# Exploring a minibinder against sigma-70, step by step

The target is the RNA polymerase sigma-70 factor from Bacteroidota, possibly a single domain of it.

Target sequence: MSTDPSTKRIQIDEQSFFKLYESHWKKLYQLALQYTENGFQAEGVVQEVFTSVWKRRESLELTESTALNYLVRAVRFRVFRLHSDELRTSRKMEEIKARQPDSANHTEQDVLYRFLKEDVDQLIALLPSRCKEVYLLSRERGMNNQEIAKALLISEKTVENQLTKALNFIRKGLETYPR

Starting binder: MSPEEKAERALEELREYKDSSPIPRSMFFLARSLLRIARKNGSSEEDLEAILSLMKEMLAYLRSR

Structure prediction before any mutation:
């Protein structure tokens, strides 16, 4: 239990938002660049992080001591989303045409992504059974909401709600727990 | 001048800095993104004034460098 002023919630207004941005932008960009090896994608990731902070500024609970870790984890989640979409596309191409996973120079990215994937897999394992089932059908089998709804005999709205719950759980885990 | 017109003017000033280095470019694109979101959501004058205030912080920073 802390009485240190640095553990008090920051009221995020225009000035404190700009201070967060100016203080951390370069570090977050360099982190995103390590994952993506694409400057355009890295800039997009960082922009999405700060856009989200702005949109949620009235409800987001940050302190000076947790702000950087939160932002780093927000970058990791958006990189996860980016690679997850790319993996689904690549898996479909592999099923049509046999392509080697190591045909490109992705060794350093593969190691960094593997650590992120391990964190996400642990969070997926903690999901409630229905959320986990829906999430895996969507992400591993590439099924759309209509196909999942039919397979599980539930409504498409229920599928959407379960996917949202799963993604929010993973996001919060990445924002609060590892590293 | 309306809040909308003030915001567009401030965004245009940020645009003039965007090619000088990566951080002014990032400031411009962030401001533009926030304005697009505010307009899409039927922005209040309060939201536009908050974004304008943020752009003024950005411009003050850039002018001091």
């Amino acid at each position: 239990m802390s009485t240190d002023p640095s553990t008090k919630r920051i009221q995020i207004d225009e000035q404190s938002f700009f201070k967060l941005y100016e203080s951390h932008w370069k570090k977050l960009y360099q982190l995103a660049l390590q994952y993506t090896e694409n400057g355009f994608q890295a800039e997009g990731v960082v922009q999405e992080v700060f856009t989200s902070v702005w949109k949620r500024r009235e409800s987001l609970e940050l302190t000076e001591s947790t702000a950087l870790n939160y932002l780093v984890r927000a970058v990791r989640f958006r990189v996860f989303r980016l690679h997850s979409d790319e993996l689904r596309t690549s898996r479909k191409m592999e099923e049509i045409k046999a392509r080697q996973p190591d045909s490109a120079n992705h060794t350093e990215q593969d190691v960094l992504y593997r650590f992120l994937k391990e964190d996400v897999d642990q969070l997926i394992a903690l999901l409630p059974s229905r959320c986990k089932e829906v999430y895996l059908l969507s992400r591993e089998r590439g099924m759309n909401n209509q196909e999942i709804a039919k397979a599980l005999l539930i409504s498409e709205k229920t599928v959407e709600n379960q996917l949202t719950k799963a993604l929010n759980f993973i996001r919060k885990g990445l924002e609060t727990y590892p590293r | 001048m309306s809040p909308e017109e003030k915001a567009e003017r401030a965004l245009e000033e940020l645009r003039e800095y965007k090619d000088s280095s990566p951080i002014p470019r990032s400031m411009f694109f962030l401001a533009r993104s926030l304005l697009r979101i505010a307009r899409k959501n039927g922005s209040s004058e309060e939201d536009l004034e908050a974004i304008l205030s943020l752009m003024k912080e950005m411009l003050a920073y850039l002018r001091s460098r």

All structures and binding outcomes here are computational estimates, and none has been measured.

## Step 1: L34W, A50N and S53N

How does predicted affinity change with L34W, A50N and S53N? It falls sharply. In the starting binder, L34 rests against target T51 and W54, A50 against target E14 and W54, and S53 against E14. The variant has no reliable bound structure. Larger side chains may crowd this patch, but their effects cannot be separated. The starting binder remains the parent sequence, the best design so far, on which each step builds.

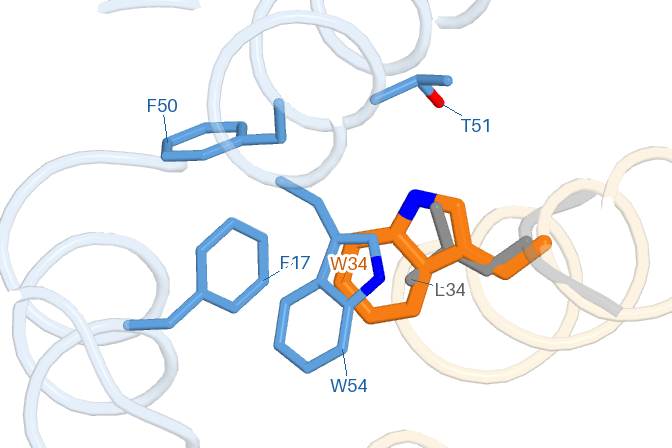
L34W is overlaid on the parent pose near target F17, F50, T51 and W54, with the old side chain gray, the new one orange and target residues blue. Throughout, dashed lines are the polar contacts of just the one model drawn; the text follows the consensus of the predictions, so the two can differ.

## Step 2: F29L, A50S and M58F

Are F29L, A50S and M58F predicted to improve on the parent sequence? No, they are a large setback and are dropped. Binder position 29 stays peripheral, and F58 meets target F18 as methionine does. Binder S50 keeps target W54 but loses E14. Elsewhere, binder I51 leaves W54 and binder E57 loses its hydrogen bond to target Q15, suggesting that the third helix sits less snugly.

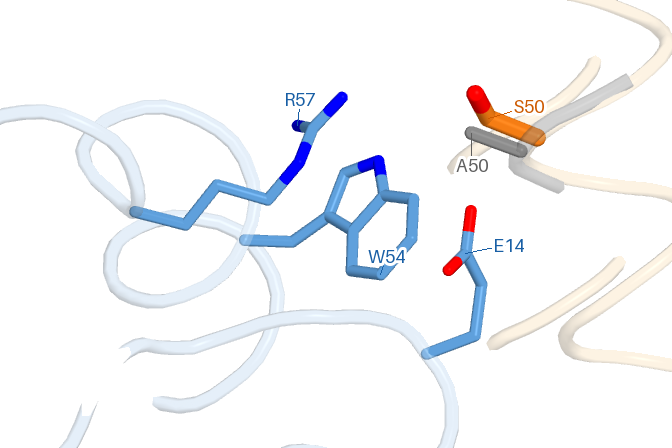
A50S is shown with target E14, W54 and R57.

## Step 3: S33K and D47E

What do S33K and D47E mean for target engagement? It is predicted to strengthen. Binder S33 only grazes target Q47 and T51, whereas lysine lies against both. Binder D47 hardly reaches target R57, whereas glutamate, one carbon longer, forms a salt bridge with it and a hydrogen bond with target W54. Extra reach plausibly helps at either site or both. Both mutations join the parent sequence.

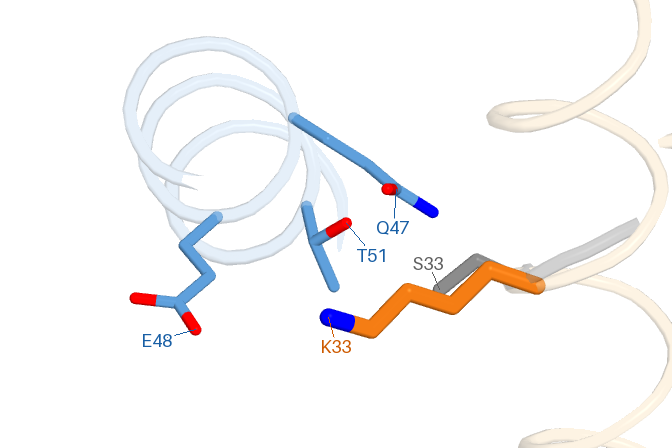
S33K is shown with target Q47, E48 and T51.

## Step 4: L30Q and Y61H

What happens to predicted affinity with L30Q and Y61H? It drops steeply, so neither is kept. Binder L30 nestles among target F17, Y21 and F50, while binder Y61 lies against target F18 and E22. The variant cannot be placed with confidence. Burying a polar amide among aromatic rings is probably costly, though the histidine may contribute too.

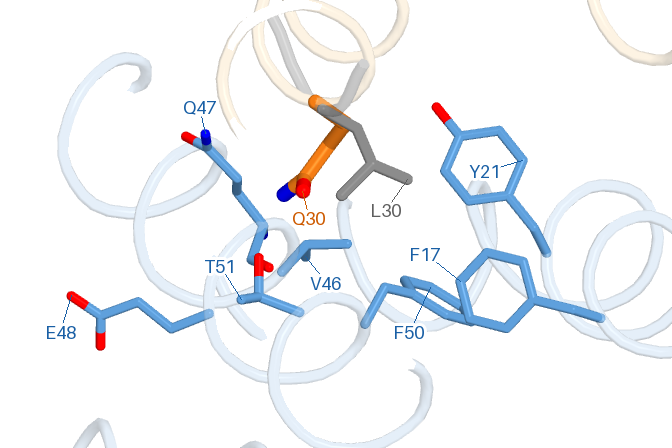
L30Q is overlaid on the parent pose near target F17, Y21 and F50.

## Step 5: A50F and Y61H

Should we expect A50F with Y61H to beat the parent sequence? No, the pair is predicted to be far worse and is set aside. The new phenylalanine retains target E14 and W54 and adds D13 and R57, while binder H61 still meets target F18 and E22. These contacts do not explain the loss: touching more of the target does not guarantee a better design.

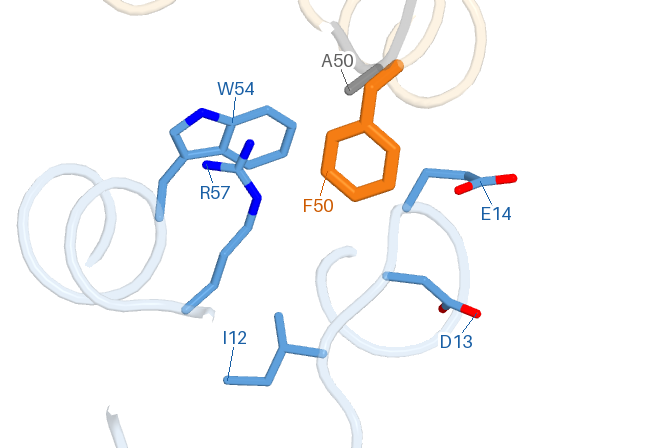
A50F is shown with target D13, E14, W54 and R57.

## Step 6: L34E, A50G and E57D

How do L34E, A50G and E57D affect engagement? It is predicted to be much weaker, and the parent sequence stands. No dependable complex emerges. Glutamate puts a charge where binder L34 covers target T51 and W54, glycine removes the methyl group facing target E14 and W54, and aspartate shortens the reach toward target Q15 and F18. Any of these could hurt, and glycine may also loosen the helix.

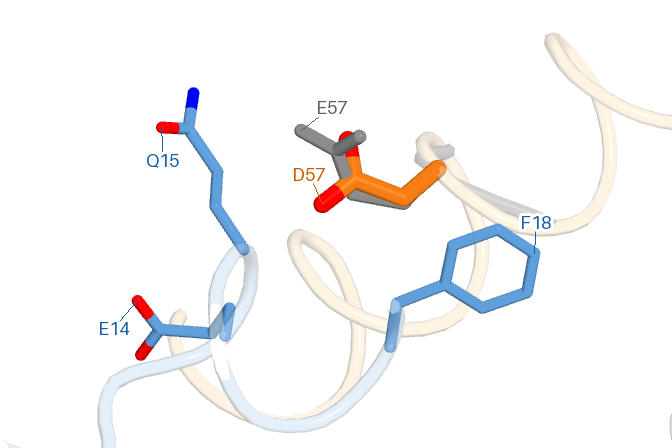
E57D is overlaid on the parent pose near target E14, Q15 and F18.

## Step 7: I23H, N41D and A50R

Where does predicted affinity go with I23H, N41D and A50R? It rises. Binder I23 touches target W25, and histidine extends that contact to target Y21. Binder position 41 has no stable partner before or after. Like alanine, R50 lies against target E14 and W54, though it brings a positive charge near target R57. The histidine's added aromatic contact is a plausible cause, but it is not tested alone. All three mutations enter the parent sequence.

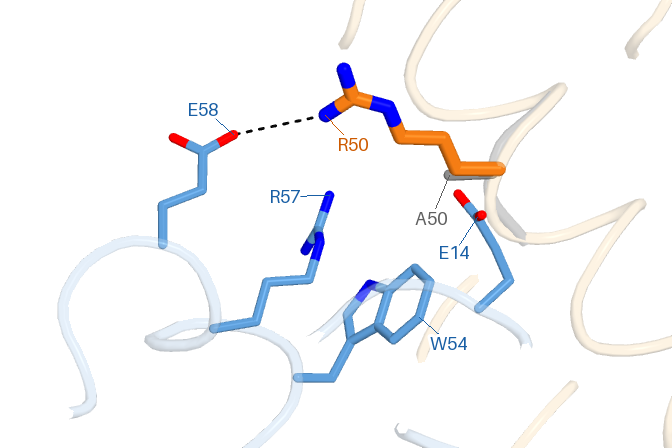
A50R is shown with target E14, W54, R57 and E58.

## Step 8: S26D and L54F

Is the S26D and L54F variant a predicted improvement? No, it is far worse and is discarded. Binder S26 hydrogen-bonds to target Y21 and W25, while aspartate loses those bonds and sits near the similarly charged target E43. Binder F54 keeps target F17 and F18 but gives up leucine's contact with target W54. Binder F29 and K33 also lose their hold around target Q47, so the disturbance appears to spread.

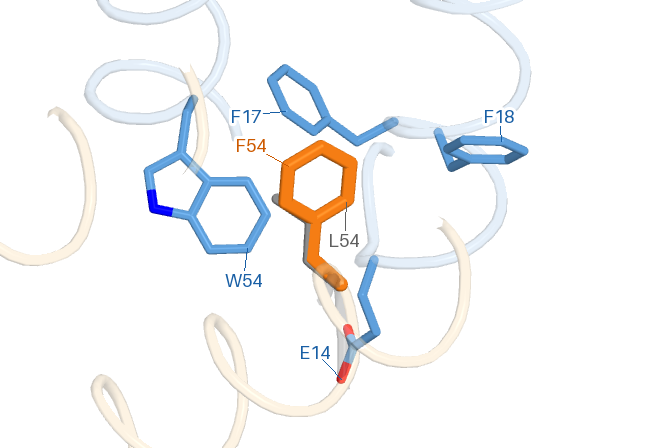
L54F is shown with target E14, F17, F18 and W54.

## Step 9: K33F and L34F

What follows for engagement from K33F and L34F? The prediction is a severe weakening, and neither is retained. In the parent sequence, K33 lines target Q47 and T51, and L34 lines target T51 and W54. With phenylalanines there, the binding arrangement is uncertain. Adjacent rigid rings may fit this surface poorly despite being hydrophobic.

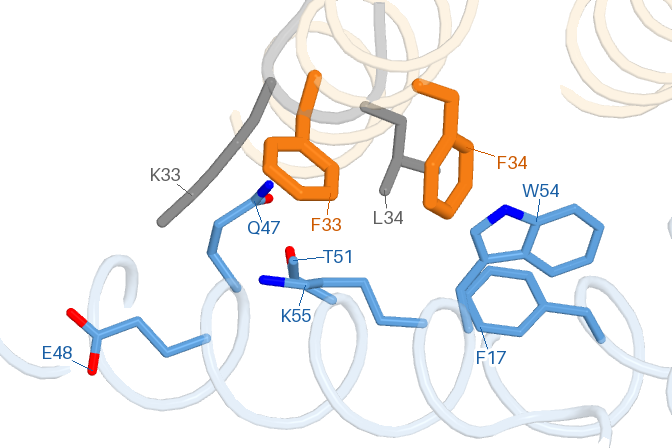
L34F and K33F are shown with target Q47, T51, W54 and K55.

## Step 10: H23L and E57V

How does predicted affinity respond to H23L and E57V? It holds about steady, leaving the parent sequence in place. Binder L23 still meets target Y21 and W25, and V57 still meets target Q15 and F18. Binder S26 gains a backbone hydrogen bond to Y21, while binder F29 loses one to target Q47 and binder L54 leaves F18. Packing may matter more than polarity at the mutated sites, although opposing effects could cancel.

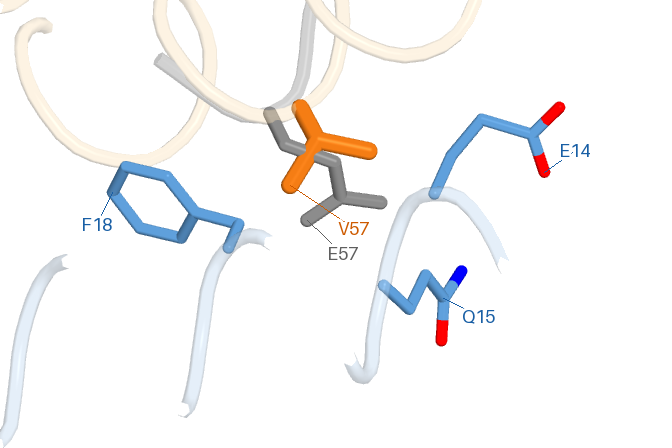
E57V is shown with target E14, Q15 and F18.

## Step 11: R25G, S53A and E57D

Do R25G, S53A and E57D give a better predicted binder? No, a much poorer one, which is not kept. Glycine removes binder R25's salt bridge to target E43. Binder A53 still touches target E14, but D57 keeps only target F18 and loses Q15. Hydrogen bonds from binder S26 to target Y21 and binder F29 to target Q47 also disappear. The missing salt bridge is one likely contributor.

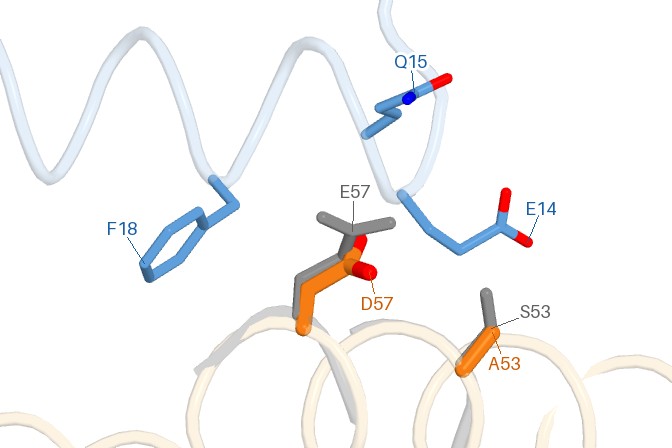
E57D and S53A are shown with target E14, Q15 and F18.

## Step 12: R25K, L34A and R50K

What is the consequence of R25K, L34A and R50K for engagement? It is expected to be far weaker, so the parent sequence stays. No trustworthy pose is found. The lysines preserve the charges facing target E43 and E14, whereas alanine removes most of the side chain covering target T51 and W54. That makes L34A the natural suspect, though lysine cannot copy every interaction of arginine.

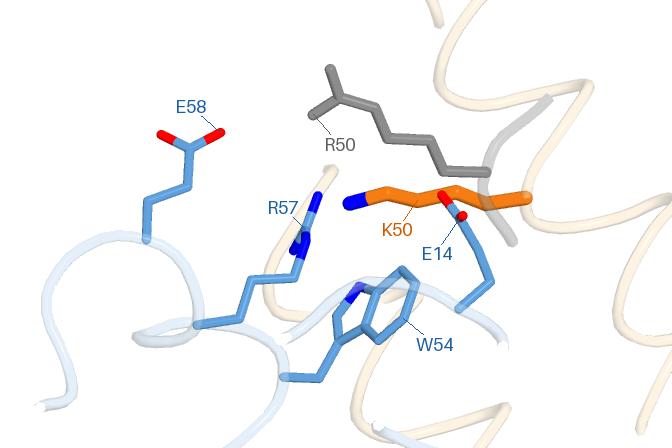
R50K is overlaid on the parent pose near target E14, W54, R57 and E58.

## Step 13: R50K, L54R and E57L

What do R50K, L54R and E57L do to predicted affinity? It plunges, and all three are dropped. Binder L54 ordinarily sits among target F17, F18 and W54, flanked by binder R50 on target E14 and W54 and binder E57 on target Q15 and F18. The variant's placement is too uncertain to read contacts from, but a charge in that aromatic cluster is probably unfavorable.

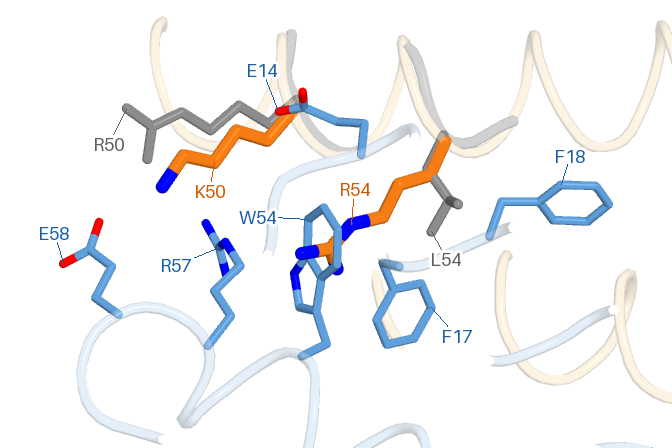
L54R and R50K are overlaid on the parent pose near target E14, F17, F18 and W54.

## Step 14: M27I and K33L

Are M27I and K33L predicted to outperform the parent sequence? No, they are a step backward and are left behind. Binder I27 keeps target F18 and Y21 but lacks M27's backbone hydrogen bond to Y21. Binder L33 keeps target Q47 and T51. Binder I37 gains target T51 and K55, and binder D41 forms a salt bridge with K55. These gains apparently cannot offset the losses, which include binder F29's bond to Q47 and the contacts of binder L54 and E57 with F18.

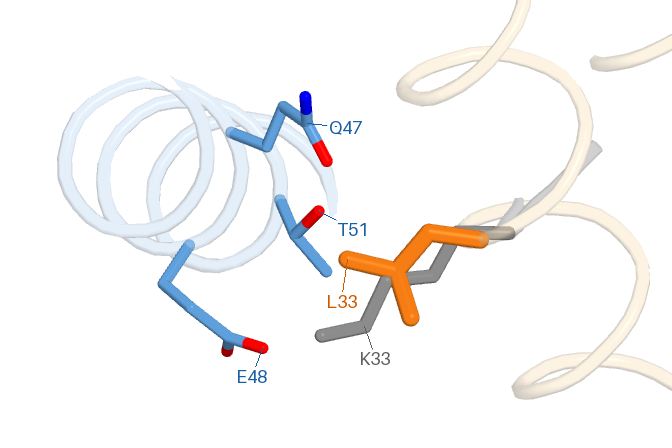
K33L is shown with target Q47, E48 and T51.

## Step 15: P22L, E47R and Y61R

How does engagement fare with P22L, E47R and Y61R? It is predicted to weaken greatly, and the parent sequence is unchanged. The binder adopts a different pose, with position 22 leaving target W25 and position 61 leaving target F18 and E22. Binder R47 pairs with target E43, abandoning glutamate's partners, target W54 and R57. Repulsion from R57 may encourage the move.

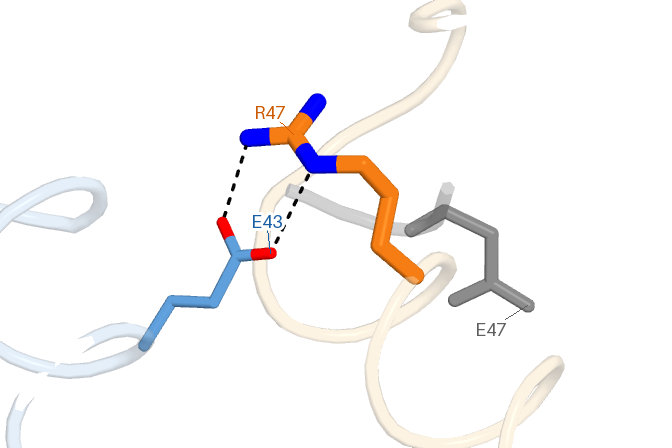
E47R is shown near target E43, with the old binder overlaid on the new pose.

## Step 16: K33E and R50S

What becomes of predicted affinity with K33E and R50S? It stays roughly level, so the parent sequence is retained. Binder E33 only brushes target Q47 and T51, where lysine lies close, and binder F29 loses its backbone bond to Q47. Binder S50 keeps target E14 and W54, adds a hydrogen bond to E14 and removes the positive charge beside target R57. Gains and losses may balance.

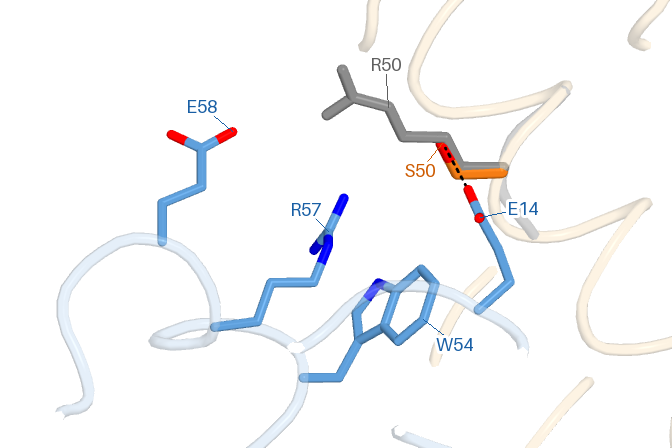
R50S is shown with target E14, W54, R57 and E58.

## Step 17: K33A, L34Y and R50G

Would K33A, L34Y and R50G be an advance on the parent sequence? No, they are predicted to be a major setback and are not adopted. No convincing bound arrangement appears. Alanine trims the side chain along target Q47 and T51, glycine deletes the one against target E14 and W54, and tyrosine adds bulk at T51 and W54. Both gaps and crowding could contribute.

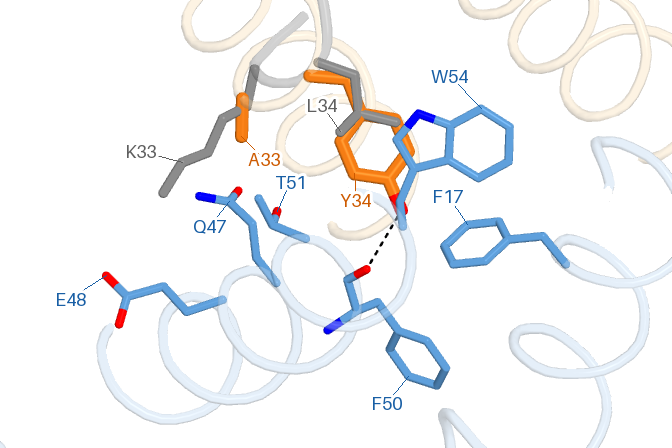
L34Y and K33A are overlaid on the parent pose near target Q47, F50, T51 and W54.

## Step 18: H23S, I51L and Y61H

What effect do H23S, I51L and Y61H have on engagement? Modelled engagement is much weaker, and the mutations are discarded. Binder S23 keeps target W25 but loses Y21, and L51 scarcely reaches target W54, which isoleucine contacts. Binder H61 retains target F18 and E22. Hydrogen bonds from binder S26 to W25 and binder F29 to target Q47 vanish, so several small losses may add up.

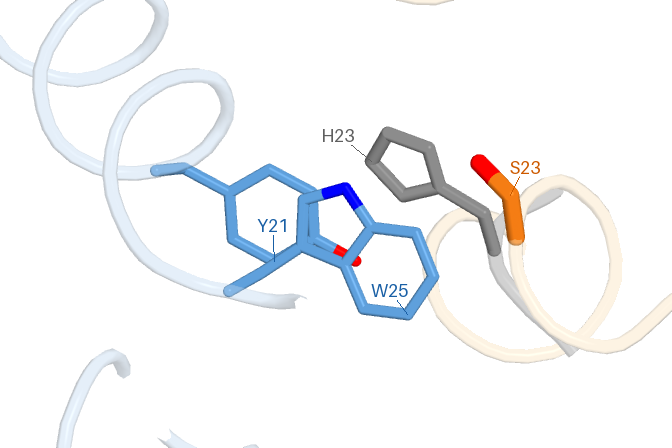
H23S is shown with target Y21 and W25.

## The final design and what the target wants

The best design comes from step 7. It carries I23H, S33K, N41D, D47E and A50R, has a confidently modelled interface, and is predicted to bind far better than the start.

Final binder: MSPEEKAERALEELREYKDSSPHPRSMFFLARKLLRIARKDGSSEEELERILSLMKEMLAYLRSR

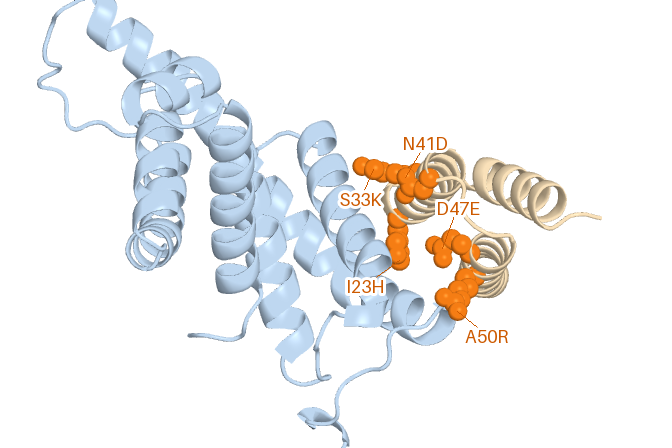
The final complex shows the target in pale blue and the binder in pale orange, with side chains that differ from the start as orange spheres.

The predictions favor a hydrophobic center, with binder M27, L30, L34, I51, L54 and M58 covering target F17, F18, Y21, F50 and W54. Leucine looks best suited to positions 30, 34 and 54. Every variant replacing one fares far worse, although each also carries other mutations.

Around that center, they favor specific polar partners: binder R25 for target E43, S26 for target Y21 and W25, and E47 for target W54 and R57. Binder Y61, against target F18 and E22, also seems worth keeping, since every variant lacking it does poorly, even when histidine preserves its contacts.

Other binder sites appear more tolerant. In the combinations tried, the predictions accept histidine or leucine at 23, lysine or glutamate at 33, arginine or serine at 50, and glutamate or valine at 57. They argue against polar groups, bulky rings or gaps in the hydrophobic center, against glycine in the contacting helices, and against a negative charge at binder position 26 or a positive one at 47.